The target is a small CPxCG-related zinc finger protein, or possibly one domain of it.

Target sequence: MGTAAEDIVCPLCGEDHVVRYRIKGTADEFWMCPECESLWRPGADPHRSTEAYLSVYLEARGLDPGGVELERVER

Starting binder sequence: SNLFEEILAKIDEAIKNPTEEVIAEIKALLDEFLDEMSEEEEHLLFGIKRGAHELRKKDPEAFREIMRVIKEKR

This is the structural model for those sequences.
Amino acid sequence: MGTAAEDIVCPLCGEDHVVRYRIKGTADEFWMCPECESLWRPGADPHRSTEAYLSVYLEARGLDPGGVELERVER
Amino acid sequence: SNLFEEILAKIDEAIKNPTEEVIAEIKALLDEFLDEMSEEEEHLLFGIKRGAHELRKKDPEAFREIMRVIKEKR
Repeated sequence: MGTAAEDIVCPLCGEDHVVRYRIKGTADEFWMCPECESLWRPGADPHRSTEAYLSVYLEARGLDPGGVELERVER
Repeated sequence: SNLFEEILAKIDEAIKNPTEEVIAEIKALLDEFLDEMSEEEEHLLFGIKRGAHELRKKDPEAFREIMRVIKEKR
């Protein structure tokens, strides 16, 4: 099975691809469309719709969107 | 008029009653906002995207249209 995220067009907005990210300085990783910020937790299928998006994800963790730095995970 | 606040108000209106007219107004306001947005105002896109995600629950096509406007300006 190939690397799914490299070729996955965001199913919600269609404007970018789903990319793997990490919250810098942590082990917190997820898949996200950098354009619309729709977000898939580990184990979720990025070919399917998700209700999660970045700001809600960060708020649930007690983080401010403006104070958090994301880094792209290469693979 | 503050374009950011107008956009948020129109998104709230669309969440209640998504019509083609209201969606077209959101897109036009957003297009103008993005033309005028400073680097310091980029954080305001978090609020717009949050509102757009709420609208998506009612109107997935409107969500895609809004994201296309943002993409075209970035």

All structures here are predicted, and every binding outcome is computed from them rather than measured.

## Mutant 1: F63M

F63, on the binder's fourth helix, rests against the target's loop residues L12, C13 and C36. With F63M, computed binding goes down sharply, and the starting design remains the current lead. The mutant has no reliable predicted pose, so its contacts are unknown. Methionine is also hydrophobic, but a flexible chain probably cannot cover this patch as a broad, rigid ring does.

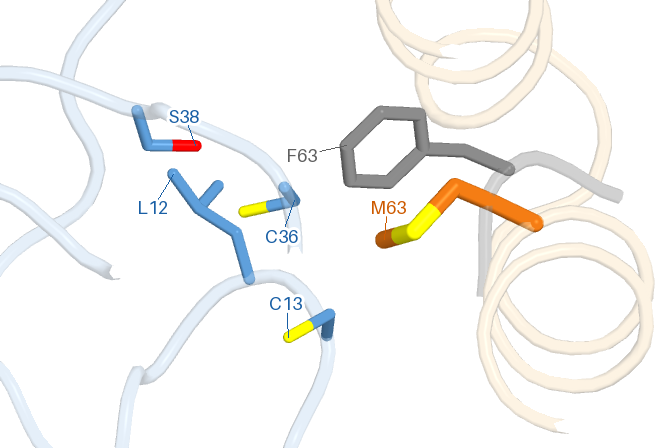
F63M near target residues L12, C13, C36 and S38, with the old side chain in gray, the new one in orange and the target's residues in blue. These views use one predicted model apiece and draw its polar contacts as dashes; the text counts only contacts that most of the models share.

## Mutant 2: F46L+K49Q

Both positions lie on the binder's third helix. F46 touches the target's P65, while K49 forms a salt bridge with E37 and a hydrogen bond to the backbone of E35. The predicted effect is strongly negative, and the pair is dropped. No dependable pose emerges. Glutamine lacks the charge that suits this acidic site, and leucine is smaller than phenylalanine, so either mutation could be responsible.

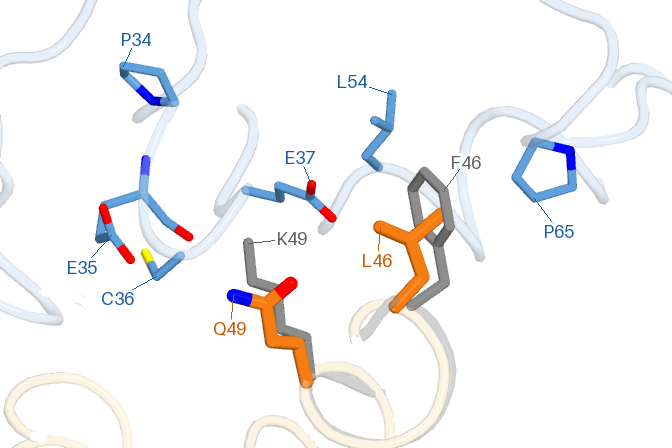
F46L+K49Q laid onto the lead's pose, near target residues E35, E37, L54 and P65.

## Mutant 3: R68K

The binder's R68, on helix 4, lies against the target's E15 and forms a salt bridge with it. Computed binding is essentially unchanged by R68K, so the lead keeps arginine. Lysine still touches E15 but loses the bridge, and elsewhere the binder's F46 picks up the target's L54. This particular bridge appears dispensable, at least while the positive charge remains.

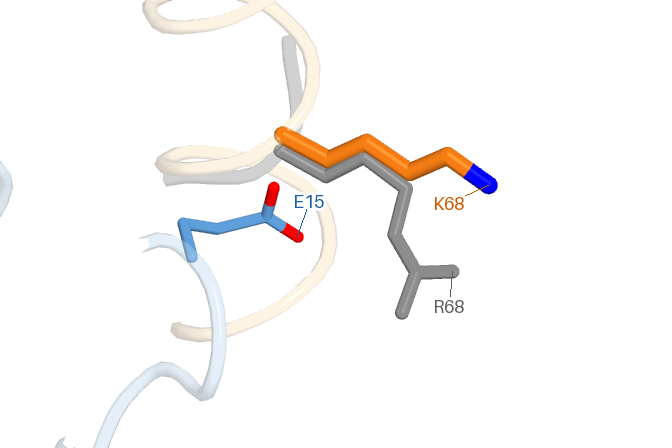
R68K beside the target's E15.

## Mutant 4: R50L

On binder helix 3, R50 leans on the target's Y53 and pairs with the charge of E59. Leucine here sends computed binding far down, and the lead stays as it is. The model cannot place this mutant with confidence. One possibility is that a branched, purely hydrophobic side chain is ill suited to these partly polar surroundings.

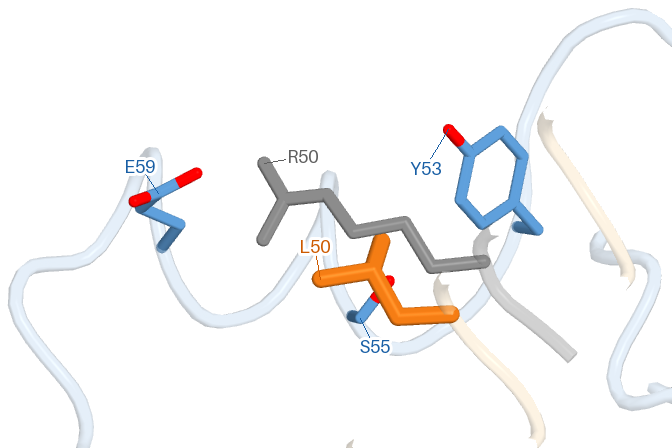
R50L with target residues Y53, S55 and E59.

## Mutant 5: F46M

The binder's F46 has a steady contact only with the target's P65. The predicted effect of F46M is positive, and this mutant becomes the current lead. Methionine keeps P65 and also reaches L54 and S55 in a target helix. Its flexible, nonpolar chain probably follows this surface more closely than a flat ring can.

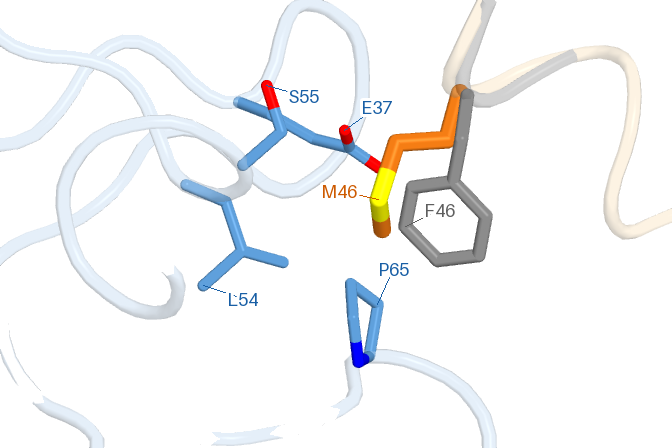
F46M among target residues E37, L54, S55 and P65.

## Mutant 6: F63L+R64M

These neighbors on binder helix 4 share a target loop: F63 covers L12 and C13 along with the nearby C36, and R64 touches C13. Computed binding goes down steeply, and neither mutation is kept. There is no trustworthy pose to inspect. Losing the aromatic ring would fit the result of F63M, but R64M may contribute as well.

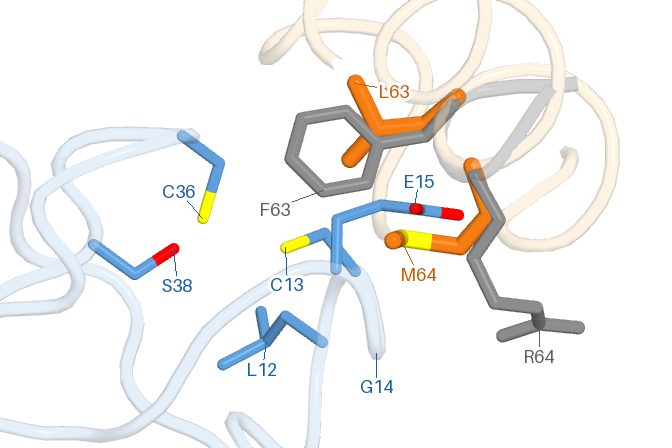
F63L+R64M superimposed on the lead's pose, near target residues L12, C13, E15 and C36.

## Mutant 7: R50S

In the current lead, the binder's R50 touches the target's Y53, hydrogen bonds to S55 and forms a salt bridge with E59. With serine in its place, computed binding goes up, so R50S joins F46M in the lead.

Serine gives up the bridge but keeps the Y53 contact and the S55 hydrogen bond, while the binder's K49 now also touches the target's C36. Serine and arginine can both donate a hydrogen bond, which leucine cannot. That ability seems to matter more than charge, and the smaller residue may let the helix settle closer.

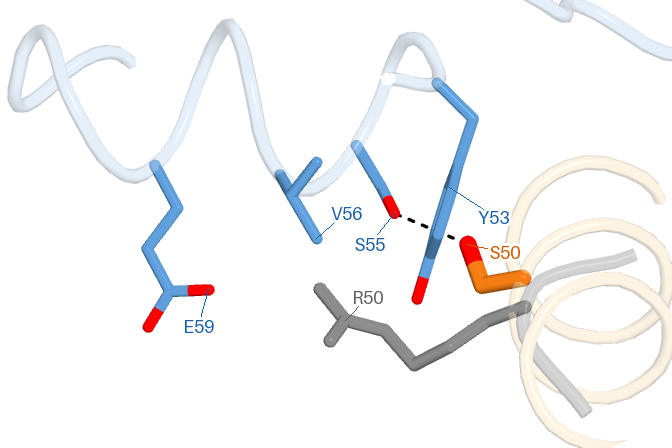
R50S with target residues Y53, S55, V56 and E59.

## Mutant 8: H43M

H43, on binder helix 3, has no lasting contact with the target. The predicted effect of H43M is neutral, and the lead is unchanged. Methionine does reach the target's G66, but touching a glycine at the edge of the site probably buries too little surface to matter.

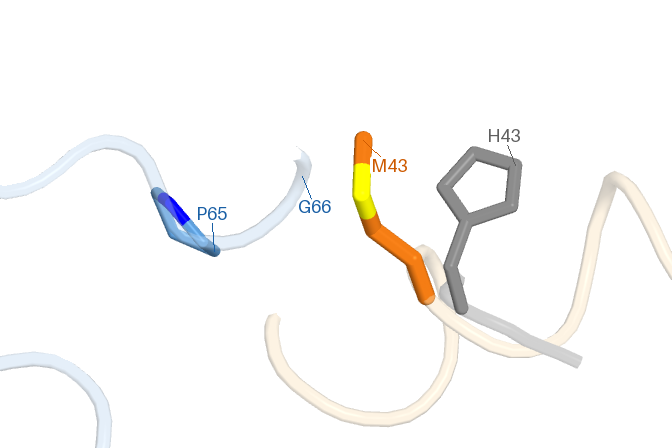
H43M near the target's P65 and G66.

## Mutant 9: E5L

E5 sits on the binder's first helix, away from the interface. Computed binding holds steady with E5L, which is not carried forward. Leucine makes no target contact either, the likely reason that this large change in chemistry has so little effect.

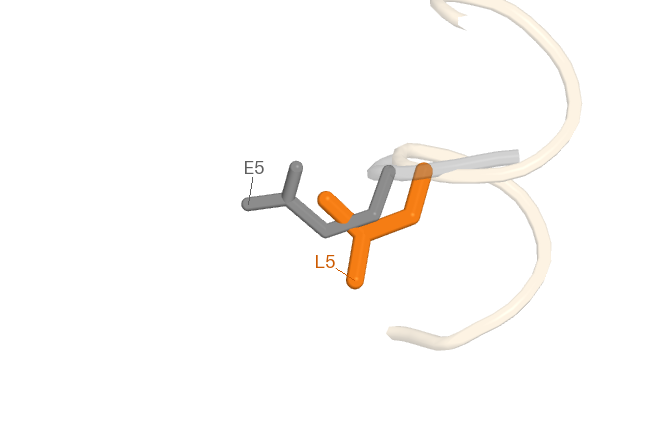
E5L, with no target residue close enough to be drawn.

## Mutant 10: M46Q+M67D

The binder's M46 lies over the target's L54, S55 and P65, while M67, on helix 4, touches C13 and C36. Together the mutations have a large negative predicted effect and are discarded. The resulting pose is too uncertain to read. Both put polar groups where nonpolar ones made contact, and aspartate would bring a negative charge near the target's E15 and E35. Their separate costs are unknown.

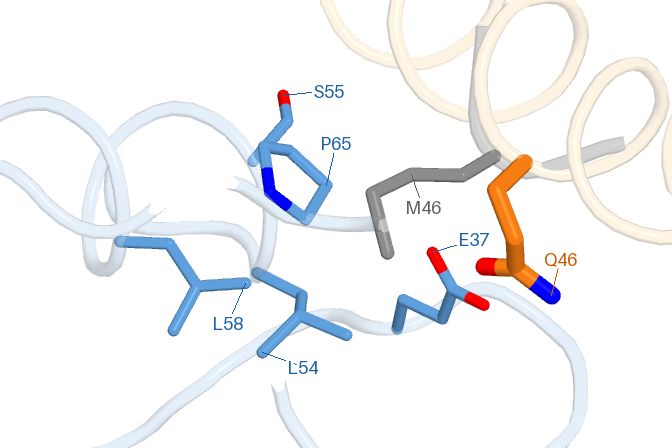
M46Q laid onto the lead's pose, near target residues L54, S55, L58 and P65.

## Mutant 11: K49H+F63L

The binder's K49 runs along the target's E35, C36 and E37, bonding to the E35 backbone and the E37 side chain. F63 covers L12, C13 and C36. Down goes computed binding, by a wide margin, and the lead stands. No convincing pose is found. Histidine is shorter than lysine and mostly uncharged, and leucine again removes the ring at 63, so the loss cannot be assigned to just one.

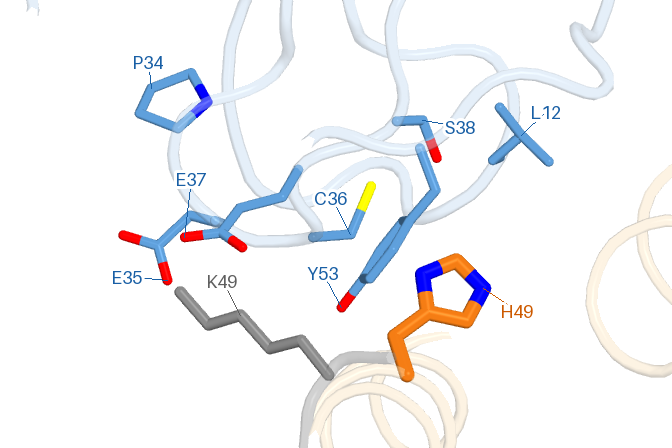
K49H near target residues E35, C36 and E37.

## Mutant 12: H43M+M67I

In the lead, the binder's H43 makes no steady contact, and M67 touches the target's C13 and C36. Computed binding goes up with this pair, which becomes the current lead.

M43 reaches the target's G66, and I67 keeps both cysteines while adding E15 and E35. Since H43M alone was neutral on the same lead, M67I probably supplies the gain, although the two could cooperate. The branched isoleucine may fill the space between the target's loops more snugly.

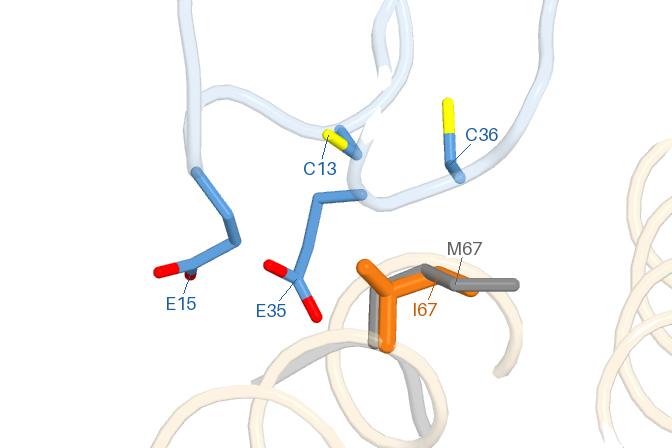
M67I among target residues C13, E15, E35 and C36.

## Mutant 13: M46K+S50K

The binder's M46 now contacts the target's L54, S55, L58 and P65, and S50 touches Y53 and hydrogen bonds to S55. For the two lysines, the predicted effect is heavily negative, and neither is retained.

K46 leaves the largely hydrophobic patch for a salt bridge with the target's E37. The binder's K49 loses its own bridge to E37 and its packing against E35 and C36. K50 still touches Y53 and S55, but without the hydrogen bond. The new bridge seems merely to displace an existing one, though either mutation may drive the loss.

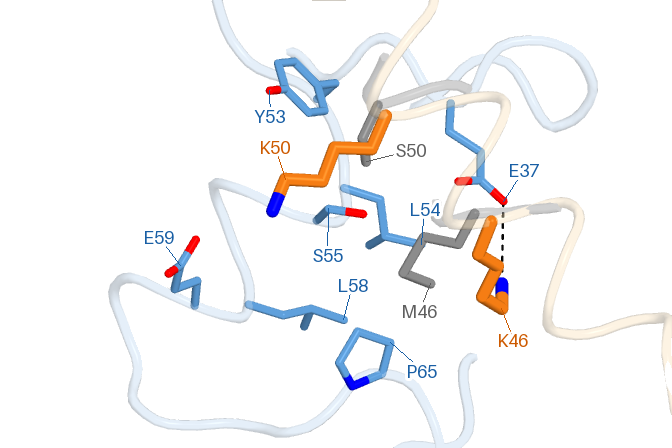
M46K+S50K with target residues E37, Y53, L54, S55, L58 and P65.

## Mutant 14: R56N+I67M

R56, on binder helix 3, rests on the target's L12 and hydrogen bonds to the backbone of T50. The binder's I67 touches C13, E15, E35 and C36. Computed binding goes down a long way, leaving the lead in place.

The shorter N56 only grazes L12 and loses the hydrogen bond. M67 retreats to the cysteines, and the binder's K49 no longer packs against E35. Undoing M67I probably explains part of the drop, and the reduced reach at 56 may add to it.

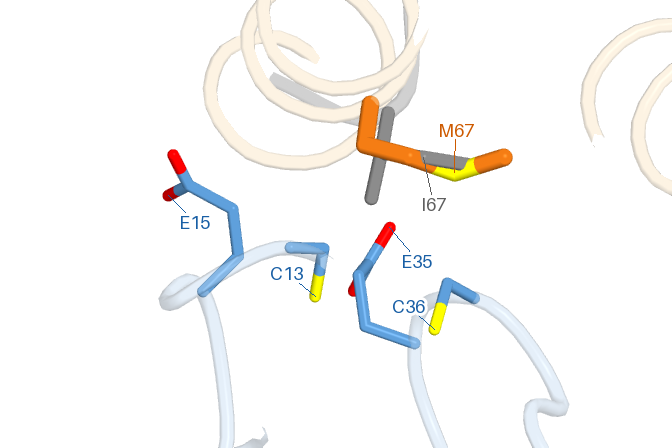
I67M with target residues C13, E15, E35 and C36.

## Mutant 15: R64L

The binder's R64 has a steady contact only with the target's C13. R64L has a strongly negative predicted effect and is set aside. The mutant cannot be positioned reliably, and such a modest contact does not explain so large a loss. Arginine's length or its charge, facing an acidic target, may be what matters.

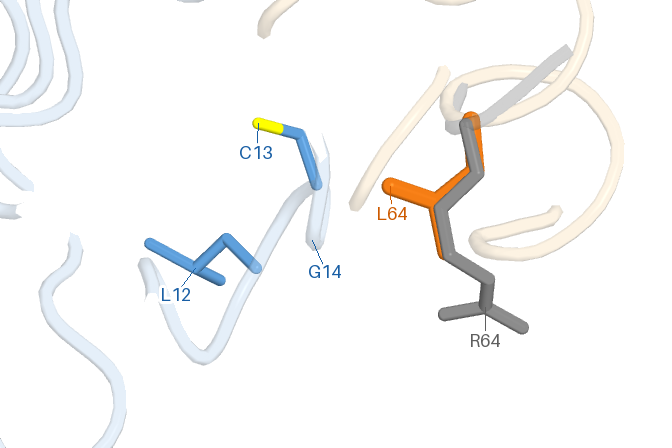
R64L superimposed on the lead's pose, near target residues L12, C13 and G14.

## Mutant 16: R64H

The same binder arginine, lying against the target's C13, now becomes histidine. Again computed binding goes down sharply, and the lead keeps R64. The pose is once more uncertain. Polarity alone seems insufficient here: histidine, like leucine, lacks arginine's reach and dependable positive charge.

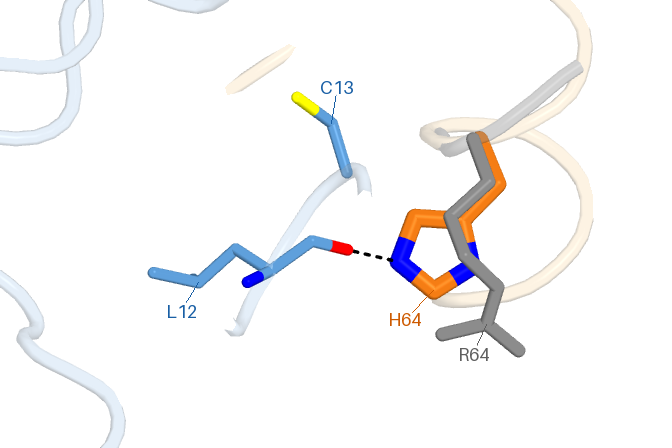
R64H beside the target's L12 and C13.

## What this target wants

The best design is mutant 12, which carries H43M+F46M+R50S+M67I. Its modelled interface is confident, and its computed binding is far above that of the starting design.

Final binder sequence: SNLFEEILAKIDEAIKNPTEEVIAEIKALLDEFLDEMSEEEEMLLMGIKSGAHELRKKDPEAFREIIRVIKEKR

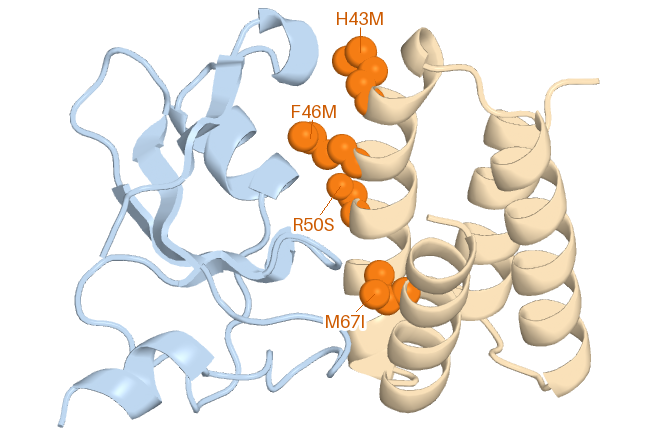
The whole final complex, with the target in pale blue, the binder in pale orange and the side chains that differ from the start as orange spheres.

On binder helix 3, the predictions favor a flexible hydrophobic residue, methionine, at 46, over the target's L54, S55, L58 and P65. At 50 they favor a small hydrogen-bonding residue, serine, beside the target's Y53 and S55. The long, positive K49 and R56 reach the target's E35 and E37, and L12 and T50, respectively; both look worth keeping, though they were changed only in pairs. The binder's H53 and E54 hydrogen bond to the target's C36 backbone and Y53, respectively, but are untested.

On helix 4, the predictions favor aromatic F63 and branched I67 against the target's C13 and C36, with arginine at 64. The binder's R68 and the untested K71 meet the target's E15, and lysine is tolerated at 68. Single mutations at binder positions 5 and 43 make little predicted difference.

The predictions argue against removing the ring at 63, replacing R64, or placing leucine at 50. Less certainly, since the evidence comes from paired mutations, they also disfavor polar or charged residues at 46 and 67.